User: Which surface of the target, a DUF4440 domain-containing protein from Bacteroidota, does this nanobody cover?
Target: MSSIILNEQKILDIENQLREAMQKSDVGILDQLLHDDLLFVLSDGEVITKEMDLETHRSGNLVLEEITSSIDSVKQIGENVVVTLSSKIKGKMLEQNFEGNFRYLRVWKMFDGQLKVIAGSCVAI
Starting nanobody: QVQLQESGGGLVQPGGSLRLSCAASGFTIDSKVMGWFRQAPGKEREFVAASSEFFDATNYADSVKGRFTISTDNAKNTVYLQMNSLNSGDTAVYYCAAARNQFLMSEDDKFWNYWGQGTQVTVSS

In silico complex, binder last:
Amino acid sequence: MSSIILNEQKILDIENQLREAMQKSDVGILDQLLHDDLLFVLSDGEVITKEMDLETHRSGNLVLEEITSSIDSVKQIGENVVVTLSSKIKGKMLEQNFEGNFRYLRVWKMFDGQLKVIAGSCVAI
Amino acid sequence: QVQLQESGGGLVQPGGSLRLSCAASGFTIDSKVMGWFRQAPGKEREFVAASSEFFDATNYADSVKGRFTISTDNAKNTVYLQMNSLNSGDTAVYYCAAARNQFLMSEDDKFWNYWGQGTQVTVSS
């Protein structure tokens, strides 16, 4: 199976799956897409783990109503695929409306035929 | 080097009021979800209130809703808990806390990463 073919269309598909899971707060799908040892750097410099990220969605307090994303770059480096993208996000925290624009970097790695996020960061733009 | 220092606890009569303060150092309080927890003797630590300036959102435990108000003073880098209409069920050690994940306003204390030493509030009949 060619990594180039998986890289382009597979990455588009998997990024869409992640986006939809976030909009639906589908913790089961998020659990499948995120590696257990994931580290993610937030805009304020704090590092969060997979469990902290899953709880963001599991709590029900944050609802991501609209996520409009545009892939900026996709680079395969060995078994890893590095994706950068820009997203406009609208939603609610509890009863408060919010919106923001973010630049993401995500590193995907193949594990037994399934891509999982192993690292990432988010910067507000 | 993050530190949280509570003050303002004490003895108060039922129906009385008290204002707790939490001075933060090592970070700015607007960069994190800030909150208050409490622990009565022989009981588990429980959520009281949380505030996120990023989302302009607050959350309160049902047992304190309408009686307690969380607030912030960014110039003093201090979080407050105004407690009104106190009753014997409010007797506890009150802890200031901050969460690493700014997107998570959790009531579960395991998702809060920075803790003060606590201040005692006693409501005596």

Expert: It covers a helix bearing Met52, Glu55 and Thr56, an acidic patch at Asp44 and Glu46, and hydrophobic residues including Leu42, Met93, Leu94 and Phe102. Numbering is sequential along each chain, without an antibody scheme. All structures and binding effects here are computed, not measured.

User: The binder's Arg100, in CDR3, forms a salt bridge with the target's Glu46. Is Arg100 to Lys predicted to impair binding?

Expert: No, it improves predicted binding, and this variant becomes the parent, the best design so far, on which substitutions are made. Lys100 still lies against Glu46 but loses the salt bridge, so the contacts don't explain the gain.

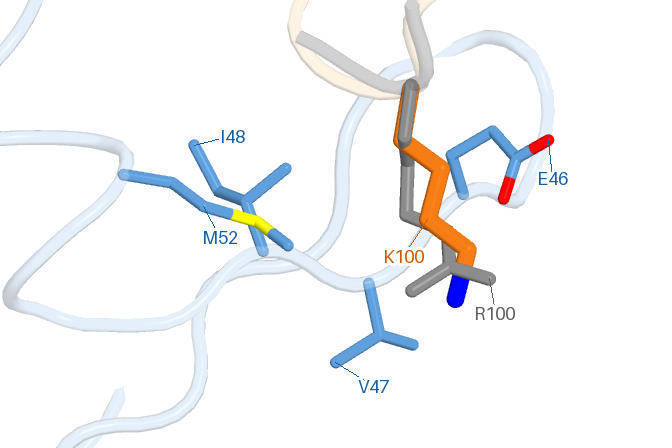
Arg100 to Lys near Glu46, Val47 and Met52, with the old side chain gray, the new one orange and target residues blue. The close-ups each come from a single predicted structure, whose polar contacts are dashed; the text follows the consensus of the predictions, so the two can differ.

User: The binder's Ser31, in CDR1, touches the target's Asp44, while Tyr114, in CDR3, hydrogen-bonds to Glu46. Do Ser31 to Val and Tyr114 to Phe together strengthen the hold?

Expert: No, predicted binding gets weaker, so the parent stays. Neither new residue keeps steady contact, and the binder's Lys32 loses its salt bridges to Asp44 and Glu46, although CDR3 gains some packing elsewhere. The acidic patch probably prefers polar neighbours, but neither substitution can be blamed individually.

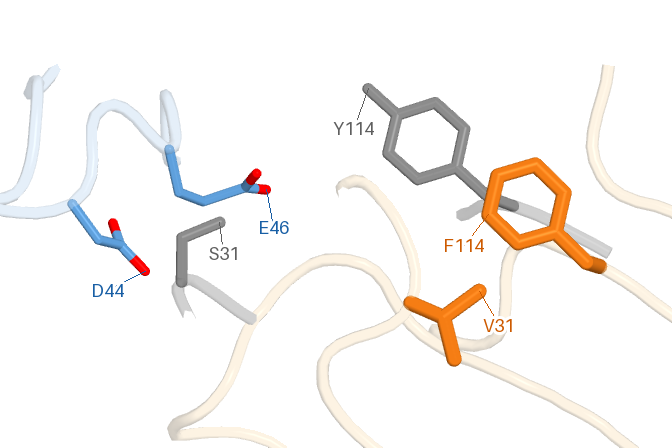
Ser31 to Val and Tyr114 to Phe beside the target's Asp44 and Glu46.

User: The binder's Ala99, in CDR3, has no lasting target contact. Say whether Ala99 to Ile raises binding.

Expert: It doesn't; predicted binding is about flat, and the parent is kept. Ile99 also stays off the target. Neighbouring Lys100 gains a hydrogen bond to the backbone of the target's Val47 and contact with Met52, without evident benefit.

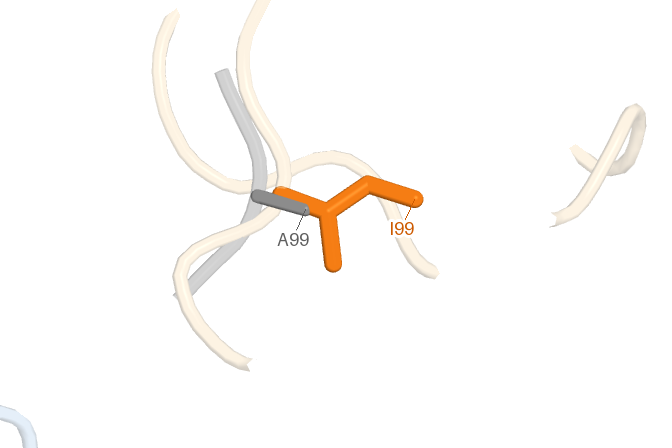
Ala99 to Ile, with no target residue near enough to draw.

User: The binder's Leu104, in CDR3, rests against the target's Glu55. Categorise Leu104 to Arg: affinity-enhancing, affinity-reducing or affinity-neutral.

Expert: Strongly affinity-reducing in the prediction, and it is dropped. No reliable bound arrangement emerges. Arginine could in principle pair with Glu55, but may be too long to fit against the helix.

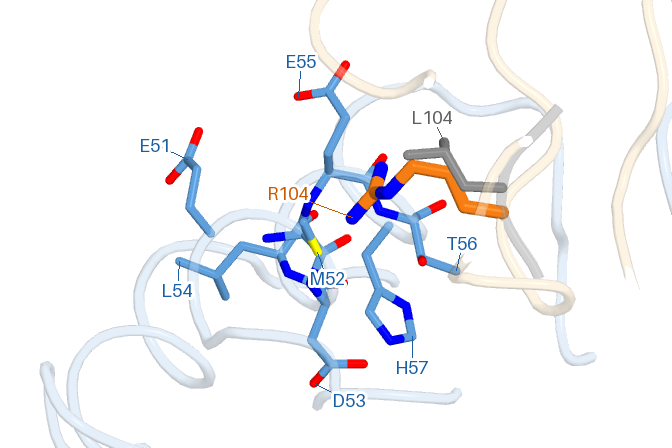
Leu104 to Arg overlaid on the parent's pose, near the target's Met52, Glu55 and Thr56.

User: Next door, the binder's Phe103 contacts the target's Leu42 and Phe102. Tighter or looser binding after Phe103 to Ser plus Leu104 to Trp?

Expert: Much looser, as modelled, so neither is kept. The binder cannot be placed with confidence. Lost aromatic packing, added bulk by the helix, or both could be responsible.

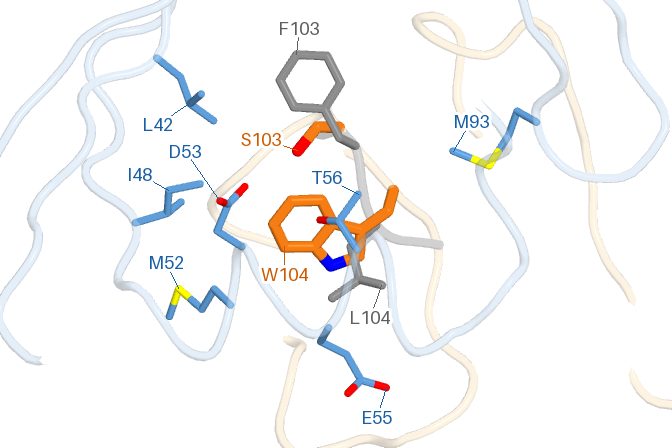
Phe103 to Ser and Leu104 to Trp overlaid on the parent's pose, near the target's Leu42, Glu55 and Met93.

User: Classify the effect of Leu104 to Ser, again replacing the residue against the target's Glu55, as increased, decreased or unchanged binding.

Expert: Increased, by prediction, making this the new parent. Ser104 only grazes Glu55 and Thr56, but the binder's Ser106 now meets Glu55 and hydrogen-bonds to it. A small side chain probably gives the loop room to settle against the helix, which also fits arginine's poor showing.

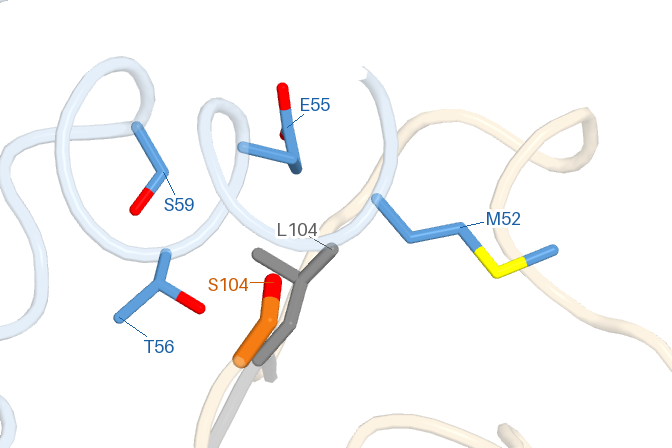
Leu104 to Ser beside the target's Met52, Glu55 and Thr56.

User: The binder's Asn101, in CDR3, touches the target's Ile48 and hydrogen-bonds to Thr56 and the Met52 backbone. Does Asn101 to Tyr impair binding?

Expert: Yes, predicted binding is severely impaired, and the parent stands. Tyr101 contacts Leu42, Ile48 and Met52 and hydrogen-bonds to Asp53, but asparagine's bonds are gone. The binder's Ser31, Phe54 and Phe55 also lose contacts. Despite some gains nearby, the ring seems to unseat the other loops.

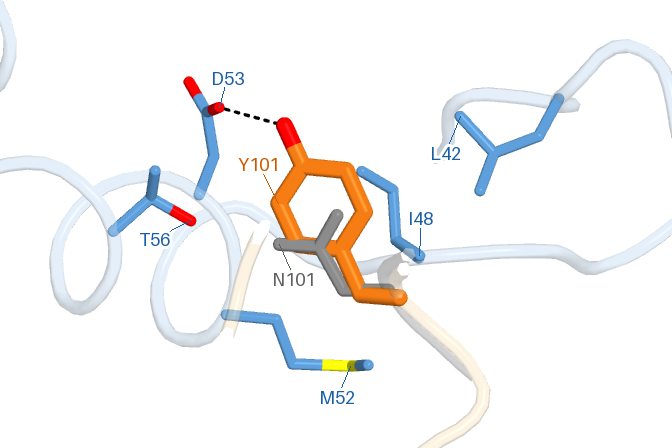
Asn101 to Tyr among the target's Leu42, Ile48, Met52, Asp53 and Thr56.

User: The binder's Met105, in CDR3, lies against the target's Met93 and Leu94, and its backbone bonds to Asn61. Does Asn101 to Leu with Met105 to Asn strengthen the hold?

Expert: No, computed binding gets far weaker, and both are discarded. No dependable complex is modelled. Leucine cannot make Asn101's side-chain hydrogen bonds, and asparagine is a polar replacement for methionine, so either could contribute.

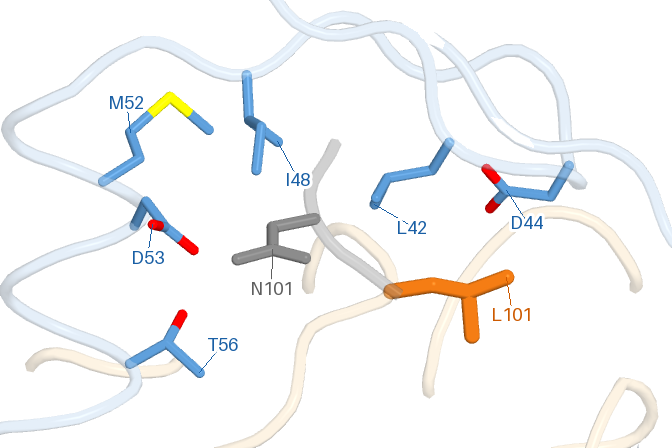
Asn101 to Leu near the target's Ile48, Met52 and Thr56.

User: The binder's Ser106, in CDR3, hydrogen-bonds to the target's Glu55. Say whether Ser106 to Asp raises binding.

Expert: It doesn't; it lowers predicted binding sharply, leaving the parent in place. The pose becomes uncertain. Swapping a hydrogen-bond donor for a negative charge probably brings repulsion from Glu55.

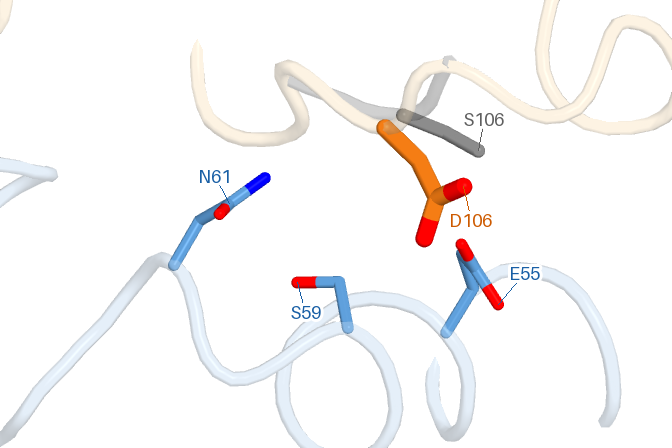
Ser106 to Asp overlaid on the parent's pose, near the target's Glu55, Ser59 and Asn61.

User: The binder's Ala57, in CDR2, touches the target's Met93 and Gln96. How would you categorise Ala57 to Tyr combined with Asn101 to Val, at the residue bonding to Met52 and Thr56?

Expert: Heavily affinity-reducing, as computed, and not carried forward. There is no trustworthy pose to inspect. Valine lacks asparagine's amide, like the earlier replacements, but tyrosine might also crowd the target.

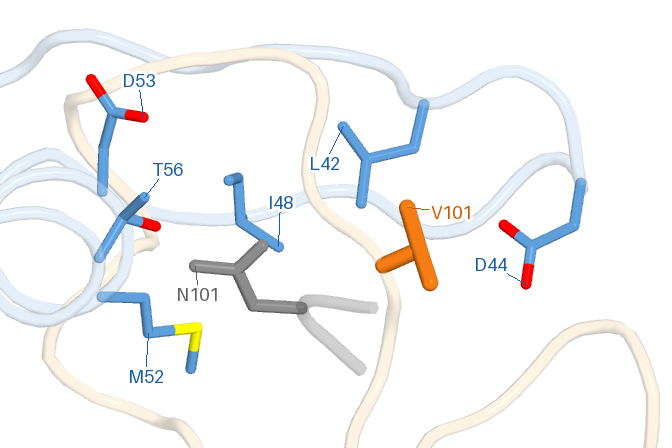
Asn101 to Val overlaid on the parent's pose, near the target's Ile48, Met52 and Thr56.

User: The binder's Asp56, in CDR2, just brushes the target's Gln96, and Phe103 sits against Leu42 and Phe102. Tighter or looser after Asp56 to Glu and Phe103 to Lys?

Expert: Far looser in the prediction, so the parent remains. No convincing docking emerges. Putting a charge against hydrophobic residues is a plausible cause, though Glu56 may share the blame.

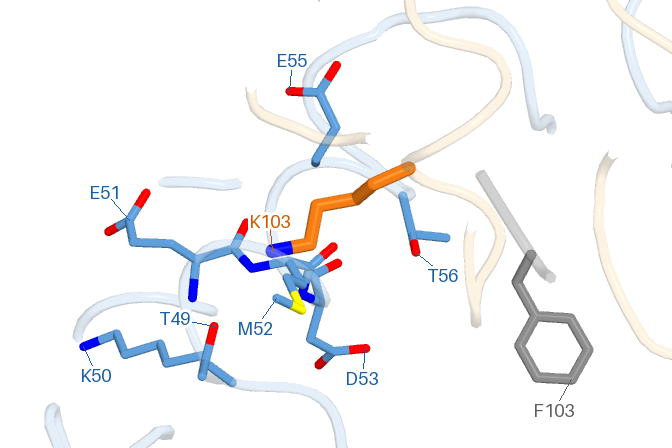
Phe103 to Lys overlaid on the parent's pose, near the target's Glu51, Met52 and Glu55.

User: Take the binder's Asp56, at the edge of the target's Gln96, and Ala99, which is out of contact. Classify binding after Asp56 to Asn with Ala99 to Ile.

Expert: Increased, as modelled, and both enter the parent. Asn56 only skims Gln96, and Ile99 stays clear. The binder's Lys100 again reaches Met52 and the Val47 backbone, and Ser104 settles against Thr56. Removing a negative charge may suit this acidic target, but Asn56 is untested alone and Ile99 was neutral in an earlier parent, so the credit stays with the pair.

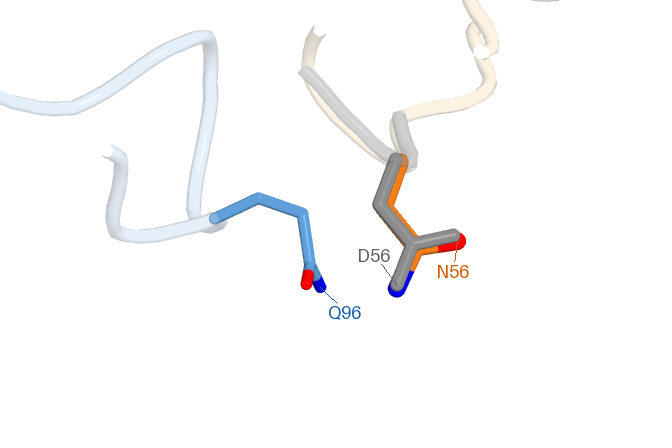
Asp56 to Asn beside the target's Gln96.

User: The binder's Ser104 now rests on the target's Thr56. Does Ser104 to Leu impair binding?

Expert: Yes, predicted binding is impaired, so serine stays. Leu104 contacts Glu55, while the binder's Ser106 loses its hold on that residue and Glu107 loses a hydrogen bond to the target's Asn61. Bulk here again appears to keep the loop from its polar partners.

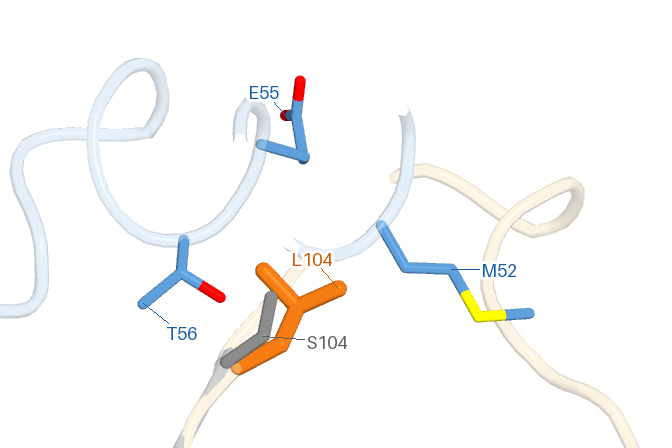
Ser104 to Leu beside the target's Met52, Glu55 and Thr56.

User: Does Ser104 to Leu strengthen the hold when joined by Met105 to Ile, at the binder residue touching the target's Asn61, Met93 and Leu94?

Expert: No, modelled binding gets weaker, and the parent is unchanged. Ile105 keeps methionine's contacts, but Leu104 meets Glu55, and the Ser106 and Glu107 bonds vanish. These losses match those with leucine alone, pointing to it as the likely cause.

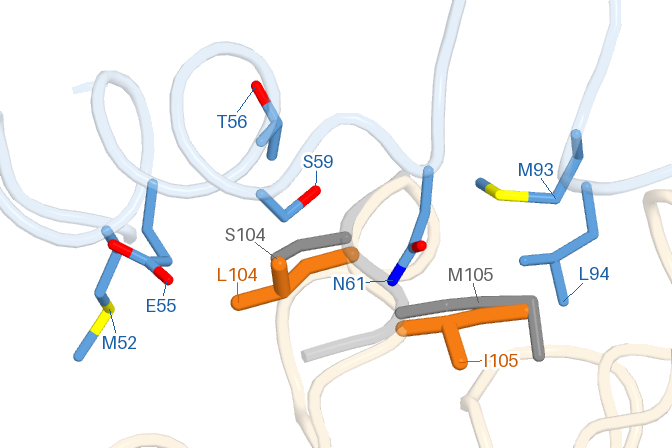
Ser104 to Leu and Met105 to Ile near the target's Glu55, Asn61, Met93 and Leu94.

User: Say whether Met105 to Ile, at that same spot, raises binding by itself.

Expert: It doesn't; predicted binding is roughly flat, and methionine is retained. Ile105 touches the target's Met93 and makes backbone hydrogen bonds to Ser59 and Asn61. Its Leu94 contact goes, as does the binder's Ala57 contact with Met93. The gains and losses may balance.

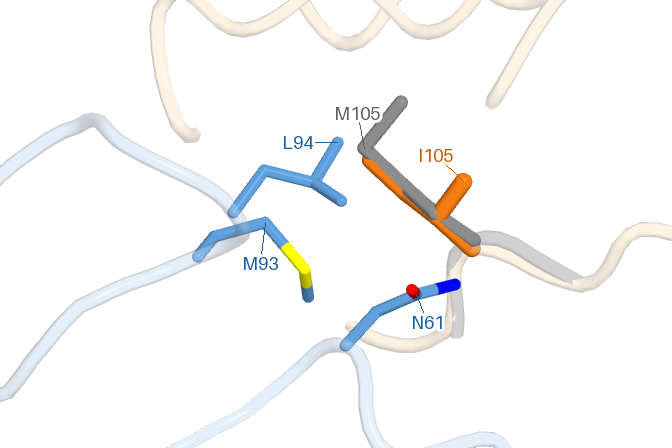
Met105 to Ile beside the target's Asn61, Met93 and Leu94.

User: Which design is best overall?

Expert: The one combining Asp56 to Asn, Ala99 to Ile, Arg100 to Lys and Leu104 to Ser. It has a confidently modelled interface and is predicted to bind far better than the start.
Final nanobody: QVQLQESGGGLVQPGGSLRLSCAASGFTIDSKVMGWFRQAPGKEREFVAASSEFFNATNYADSVKGRFTISTDNAKNTVYLQMNSLNSGDTAVYYCAAIKNQFSMSEDDKFWNYWGQGTQVTVSS

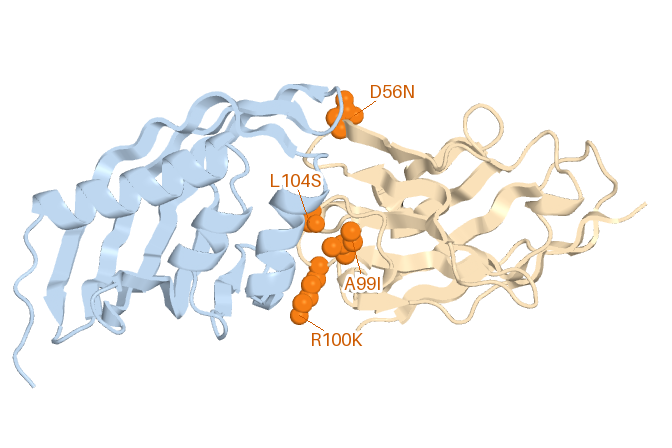
The final complex, with the target pale blue, the binder pale orange and side chains that differ from the start as orange spheres.

User: What does this target want from a binder?

Expert: Along the helix, the predictions favor small polar residues: Asn101 bonding to the target's Met52 and Thr56, serine leaving room at 104, and Ser106 bonding to Glu55. At the acidic patch, they favor lysine over arginine at 100 and keeping Ser31, Lys32 and Tyr114 together. The binder's Phe54, Phe55, Phe103 and Met105 cover the hydrophobic surface and Phe111 lies on the helix, with isoleucine tolerated at 105. Asn56 and Ile99 are favored as a pair.

The predictions argue against bulk at 104, an acid at 106 and tyrosine at 101. They also caution against other nonpolar residues at 101 and polar ones at 103, though those appear only alongside other substitutions.